# Side-chain chemistry at a minibinder interface with superoxide dismutase

A protein surface that mixes nonpolar and charged groups poses a chemical problem: a binder must cover the former without stripping water from the latter, unless it offers them another partner. This largely helical site on superoxide dismutase is such a surface, and a 63-residue minibinder meets it with two helices.

Target sequence: MNSMILHELYFDGLGAEGEADRALREALARDFGSVDRWRTEFVAMGKAMGGGSGRVLLLTYSHRDRKLVNQWAADHTHSVAGATPILALDMYEHSYHLDYGAAAAKYVDAFMENINWTNVARLHQAHAR

Starting binder sequence: MDPRLRRRIRGLAIIAVQAGMSPEERARFFAYKLEDIRLVFGGLYSDEELRRAYRELVEEARR

This is the structural model for those sequences.
């Protein structure tokens, strides 16, 4: 059940549309030190897929902390008060039965080149304001 | 086909090609995502229609 909502977020986040708007870029820079540091951390988390890791990697706005964070989810994060995911990378094991880190690394790199930034920016504006 | 669904399938096709998946790996990748697509779209499209769209979009992405 919870994976259904995260699957919708994953699909809505694909398509390589638009760019991160100024507000989103500034929030990423503020909360991670730079947009590049956010990206590096997100990519590293995705590539480090292993036992005990969540199946979905999220960029989430924490209303409680008023900041963006990267986190893993094994289930729906909407049940956590004060947090809203705005980007999801589906690392569900069925998606990468390609058996090894090189394949997973290429999948993560391809995802990063195909983010629908219009969708991410929209969700950020809707929930961080 | 619903433009939003086609855009999502295009996204999967582009990812599969850019990730360097073999034809067999691309088919397996989509098969896993097909169940999720059906949950989202309520079974409005047959598996064959979805696979055909995916194959077309994979070929587009390979150009």
């Amino acid at each position: 059940m919870n994976s259904m909502i995260l699957h919708e977020l994953y699909f809505d986040g694909l398509g390589a549309e638009g760019e991160a708007d100024r507000a989103l870029r500034e929030a990423l820079a503020r909360d991670f030190g730079s947009v590049d540091r956010w990206r590096t951390e997100f990519v590293a988390m995705g590539k480090a897929m292993g036992g005990g890791s969540g199946r979905v990697l999220l960029l989430t706005y924490s209303h409680r902390d008023r900041k963006l964070v990267n986190q893993w989810a094994a289930d729906h994060t909407h049940s956590v008060a004060g947090a809203t995911p705005i980007l999801a990378l589906d690392m569900y094991e069925h998606s990468y039965h390609l058996d090894y880190g090189a394949a997973a690394a290429k999948y993560v790199d391809a995802f990063m080149e195909n983010i629908n930034w219009t969708n991410v920016a929209r969700l950020h504006q809707a929930h961080a304001r | 086909m619903d433009p939003r669904l086609r855009r999502r399938i295009r996204g999967l096709a582009i990812i599969a090609v850019q990730a360097g998946m073999s034809p067999e790996e691309r088919a397996r990748f989509f098969a896993y995502k097909l169940e999720d697509i059906r949950l989202v779209f309520g079974g409005l499209y047959s598996d064959e229609e979805l696979r055909r769209a995916y194959r077309e979009l994979v070929e587009e992405a390979r150009r």

At the outset, binder helix 1 runs from target F11 and D12 across L14 to K106, Y107 and N114. Helix 2 also meets target F11, along with H7, Y10 and D90. Each step makes one or more swaps in the current lead, the best design so far. All structures and outcomes here are computed predictions rather than laboratory measurements.

## The nonpolar centre and its margins

The first step evaluates L12→W, and the result is predicted to be a far looser binder than the starting design. Binder L12, on helix 1, nestles against target Y10, F11 and L14. With tryptophan there, the binder cannot be reliably placed, plausibly because the indole ring is too large for the space.

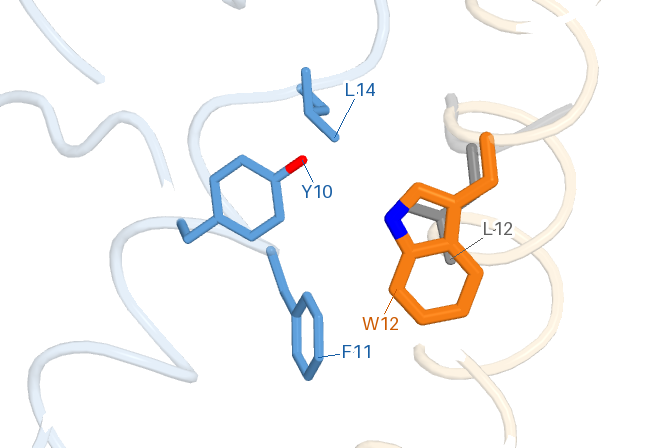
The L12→W swap, with the old side chain in gray, the new one in orange, and target Y10, F11 and L14 in blue. Each close-up shows one of several predicted models, with close polar atoms joined by dashes; the discussion ignores those that don't recur across predictions.

The swap M21→L is computed to be unfavorable for binding. Neither residue at this binder loop position keeps a consistent contact with the target, so the contacts leave the loss unexplained.

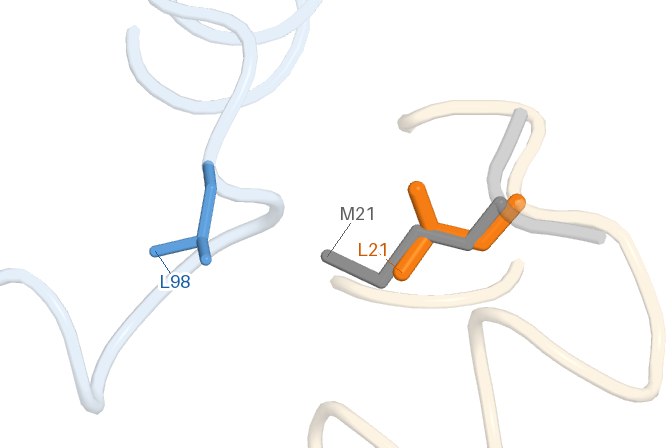
The M21→L swap near target L98.

Made together, D2→S and V40→L are predicted to enhance affinity, and both enter the current lead. Binder position 2, in a loop, has no lasting target contact before or after. On helix 2, leucine keeps valine's contacts with target E8 and F11 and also reaches M4. The added nonpolar contact is a reasonable explanation, although neither swap is tested alone.

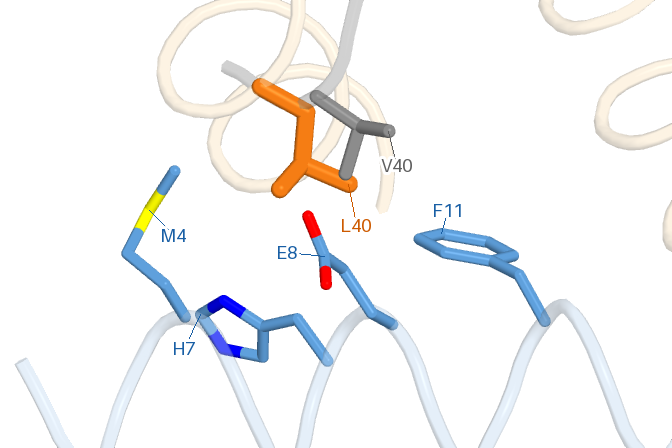
The V40→L swap with target M4, H7, E8 and F11.

Following A19→D, the target is expected to be bound far worse than by the current lead. Binder A19, on helix 1, rests against target K106, whereas the variant has no dependable modelled arrangement. Aspartate might seem a natural partner for lysine, but it probably needs more room and more water than this position offers.

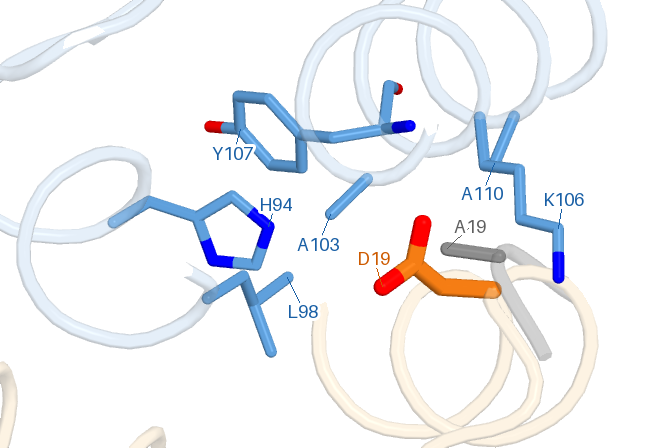
The A19→D swap with nearby target residues, including K106, Y107 and A110.

## Along the face of helix 2

The binder bearing I37→V is predicted to engage the target about as tightly as the current lead, which stays in place. Isoleucine only grazes target F11 in that design. Valine settles against the ring, but binder L12 loses contact with target Y10, and the two effects may cancel.

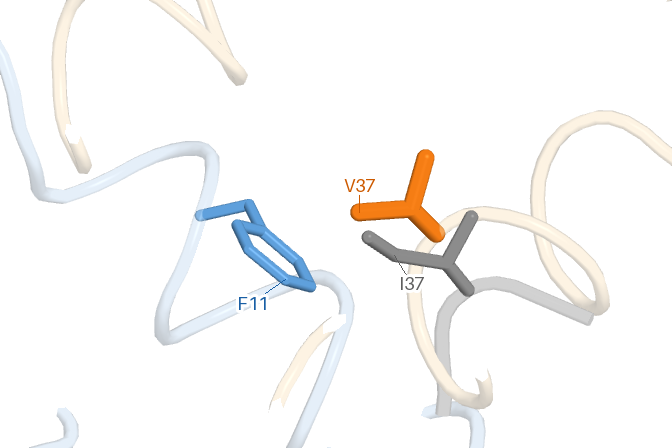
The I37→V swap beside target F11.

The swap L39→E leaves the predicted strength of the interaction essentially alone and is not kept. Leucine brushes target M4 and H7, while glutamate lies against M4. The position is probably exposed enough for a carboxylate to stay hydrated.

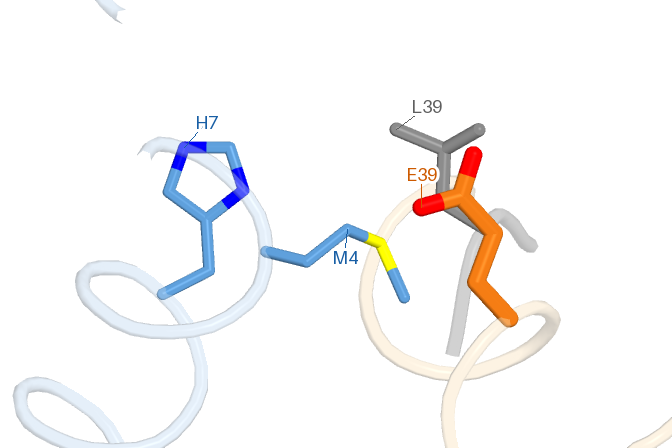
The L39→E swap with target M4 and H7.

Next under evaluation is Y32→H, which gives about as tight a modelled binder as the current lead and is not adopted. Tyrosine lies against target Y92 and E93, and the smaller histidine only skims E93. This aromatic contact appears to contribute little.

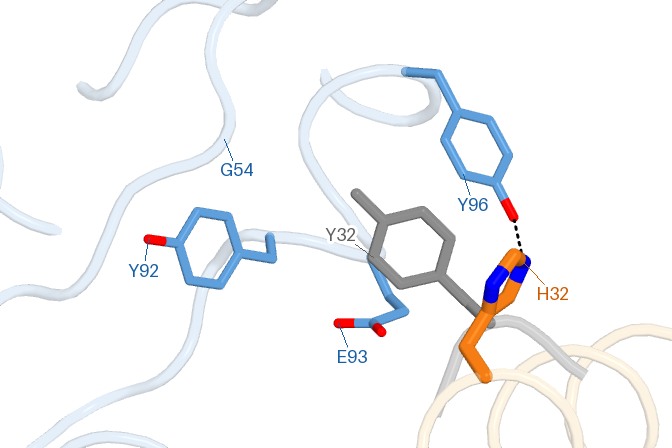
The Y32→H swap among target G54, Y92, E93 and Y96.

For D36→Y, the computed effect on binding is favorable, and the variant becomes the current lead. Aspartate contacts target H7 and F11 and hydrogen-bonds to H7, but sits near the like charge of target D90. Tyrosine still contacts H7 and F11, adds M4, and hydrogen-bonds to target S3 instead. Elsewhere, binder A19, K33 and L39 gain contacts with target Y107, F11 and M4, respectively. Relief of repulsion and broader packing may both contribute.

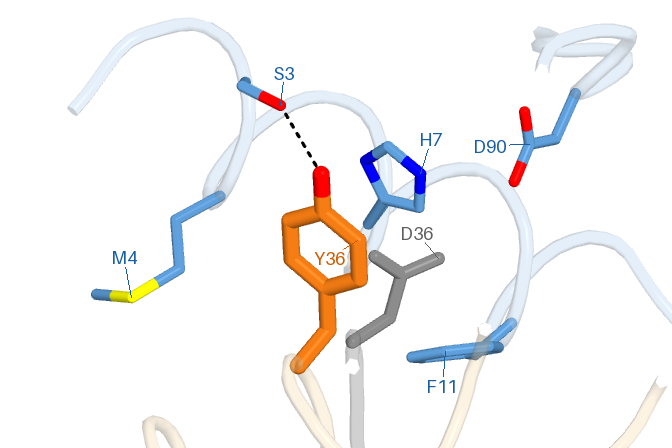
The D36→Y swap with target S3, M4, H7, F11 and D90.

## Around the target's first helix

In the modelled complex, R8→Y enhances affinity greatly, and it is carried forward. Arginine, on helix 1, lies against target F11 and forms a salt bridge with D12. Tyrosine packs against both and hydrogen-bonds to D12. A neutral, less flexible side chain may cover F11 at a lower cost in dehydration and lost motion.

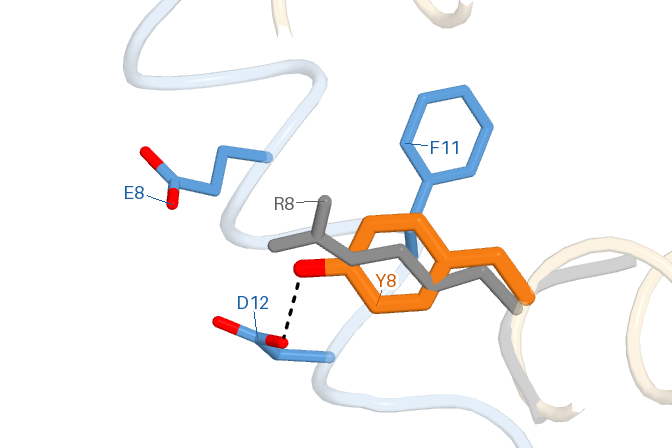
The R8→Y swap beside target E8, F11 and D12.

After Y36→L, the target is predicted to be held far less well than by the current lead. Leucine still touches target H7 and F11 but gives up M4 and S3, including the hydrogen bond. Binder L12 also parts from target Y10 and L14, and binder K33 from Y10. Mere absence of charge at position 36 thus seems insufficient, and tyrosine's reach and hydroxyl probably matter.

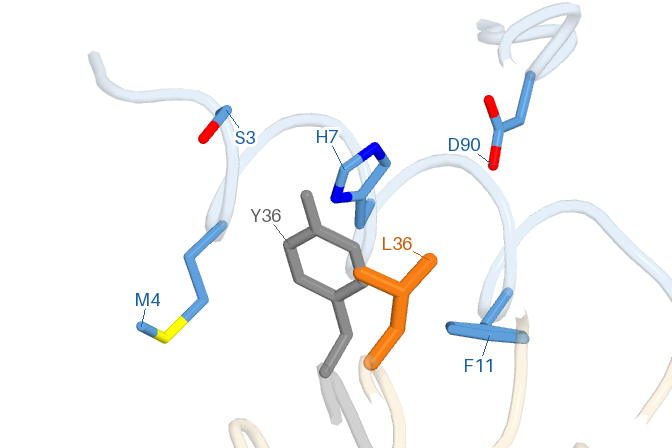
The Y36→L swap with target S3, M4, H7, F11 and D90.

The binder carrying R4→N is expected to engage the target far less tightly than the current lead does. Arginine, on helix 1, forms salt bridges with target E8 and D12, whereas the short, neutral asparagine scarcely reaches D12. Binder R7 picks up a salt bridge to D12, and binder L12 loses target L14. The substitute ion pair apparently cannot compensate.

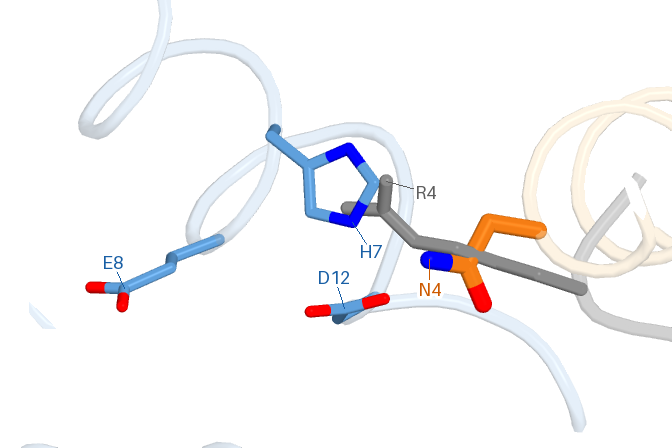
The R4→N swap near target H7, E8 and D12.

The point about Y36→E is that it sharply weakens the predicted interaction. Glutamate hydrogen-bonds to target H7, abandons S3, M4 and F11, and returns a negative charge to the vicinity of D90. Helix 1 also seems to shift: binder R4 and L5 meet target F11 and binder R7 meets G15, while binder Y8 loses target D12 and binder L12 loses Y10. Repulsion and lost packing are both likely causes.

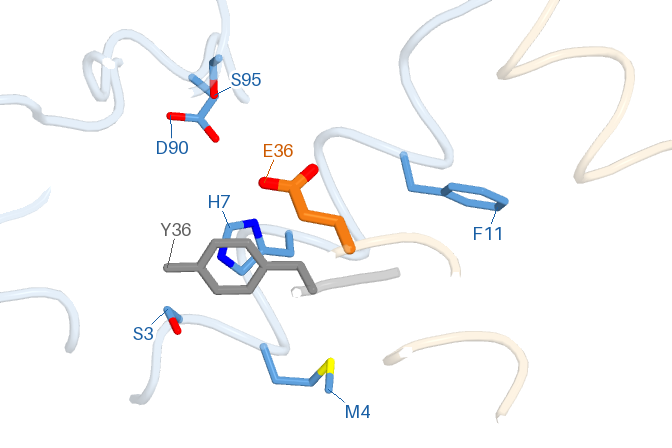
The Y36→E swap with surrounding target residues, including S3, H7, F11 and D90.

## Along the face of helix 1

This step evaluates A19→Q, and the variant is modelled as a much looser binder than the current lead. Alanine sits against target K106, but with glutamine no trustworthy placement emerges. Since glutamine is neutral, charge alone is unlikely to explain the earlier aspartate result.

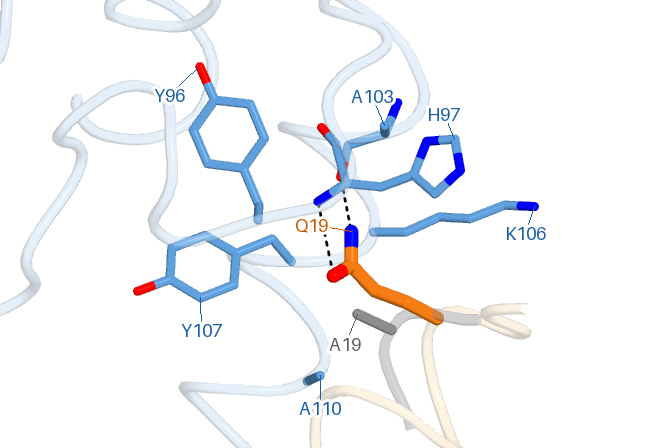
The A19→Q swap with target residues including A103, K106, Y107 and A110.

The swap L12→S is computed to be strongly unfavorable for binding. Leucine spans target Y10, F11 and L14, while serine makes only glancing contact with L14. Binder Y36 also loses its hydrogen bond to target S3, and binder I37 its contact with F11. Together with the tryptophan result, this suggests a space that needs filling with a medium-sized nonpolar group.

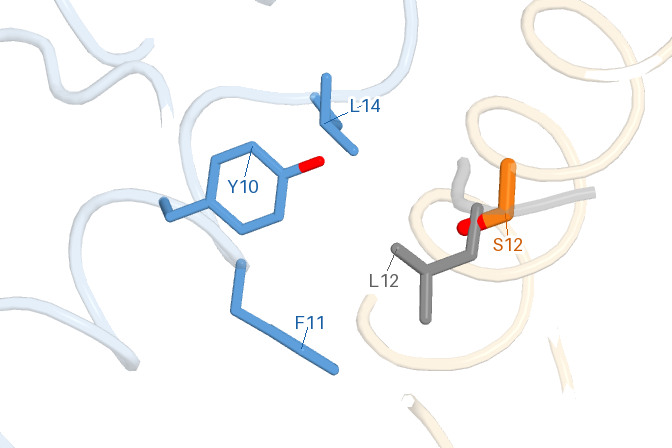
The L12→S swap against target Y10, F11 and L14.

In the predicted complex, Y8→T is roughly affinity-neutral, and the current lead keeps tyrosine. Threonine retains target F11 but neither packs against D12 nor hydrogen-bonds to it. Those D12 contacts therefore seem dispensable, and the earlier gain may owe more to replacing arginine with a neutral residue that still covers F11.

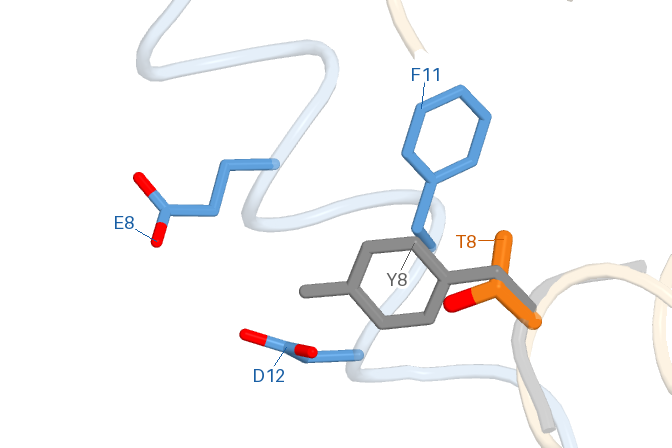
The Y8→T swap beside target E8, F11 and D12.

Following A19→D and I37→Y together, the target is expected to be bound far worse than by the current lead. The original residues contact target K106 and F11, respectively, and the variant cannot be positioned with any certainty. Aspartate alone is damaging in an earlier step and may suffice here, so the effect of tyrosine on helix 2 remains unknown.

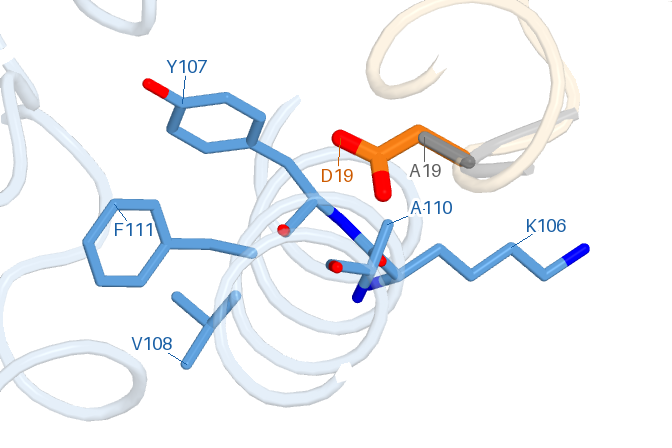
The A19→D swap, with the variant overlaid on the earlier design's pose, near target K106, Y107, A110 and F111.

The binder bearing A19→V is predicted to engage the target much less tightly than the current lead does. Valine keeps target K106 and adds Y107, but contacts change along helix 1. Binder Y8 loses target D12 and binder L12 loses Y10, while binder R4 and L5 gain target F11 and binder R7 gains G15. Even modest nonpolar bulk here appears to lever the helix out of position.

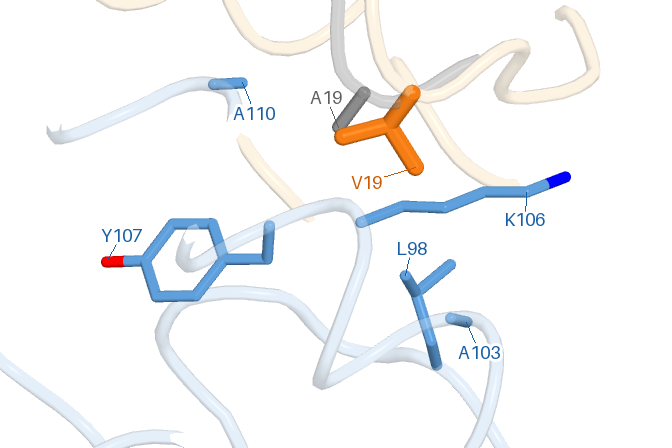
The A19→V swap with target L98, A103, K106, Y107 and A110.

## The interface as a whole

The best design carries D2→S, R8→Y, D36→Y and V40→L. It is predicted to bind far better than the starting design, and its interface is modelled with confidence.

Final binder sequence: MSPRLRRYIRGLAIIAVQAGMSPEERARFFAYKLEYIRLLFGGLYSDEELRRAYRELVEEARR

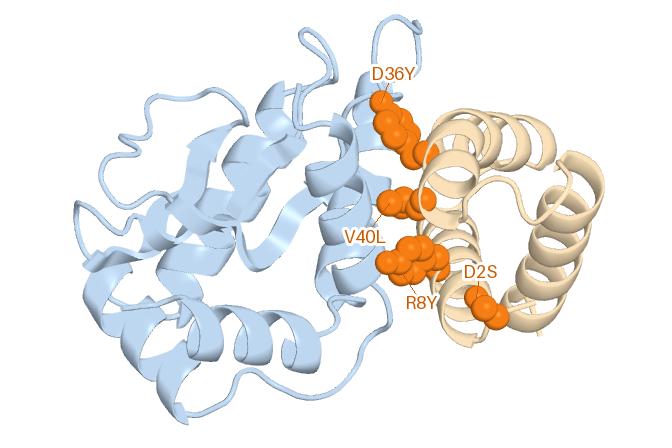
The final complex, with the target in pale blue, the binder in pale orange, and side chains that differ from the start as orange spheres.

The predictions favor a binder that surrounds target F11 with well-fitted side chains. On helix 1, they favor arginine at position 4 to pair with target E8 and D12, a neutral residue such as tyrosine or threonine at 8, leucine at 12, and a small alanine at 19. On helix 2, they favor tyrosine at 36, reaching target S3 and M4, and possibly leucine at 40. Binder I15 covers the nonpolar patch around target Y107 and F111, binder Q18 hydrogen-bonds to target N114, and binder K33 pairs with target D90, although no swap tests these roles.

Binder positions 32, 37 and 39 tolerate histidine, valine and glutamate, respectively. The predictions argue against enlarging position 19, placing a much bulkier or a small polar residue at 12, giving up the salt bridges at 4, and replacing the tyrosine at 36 with an acidic or shorter aliphatic side chain.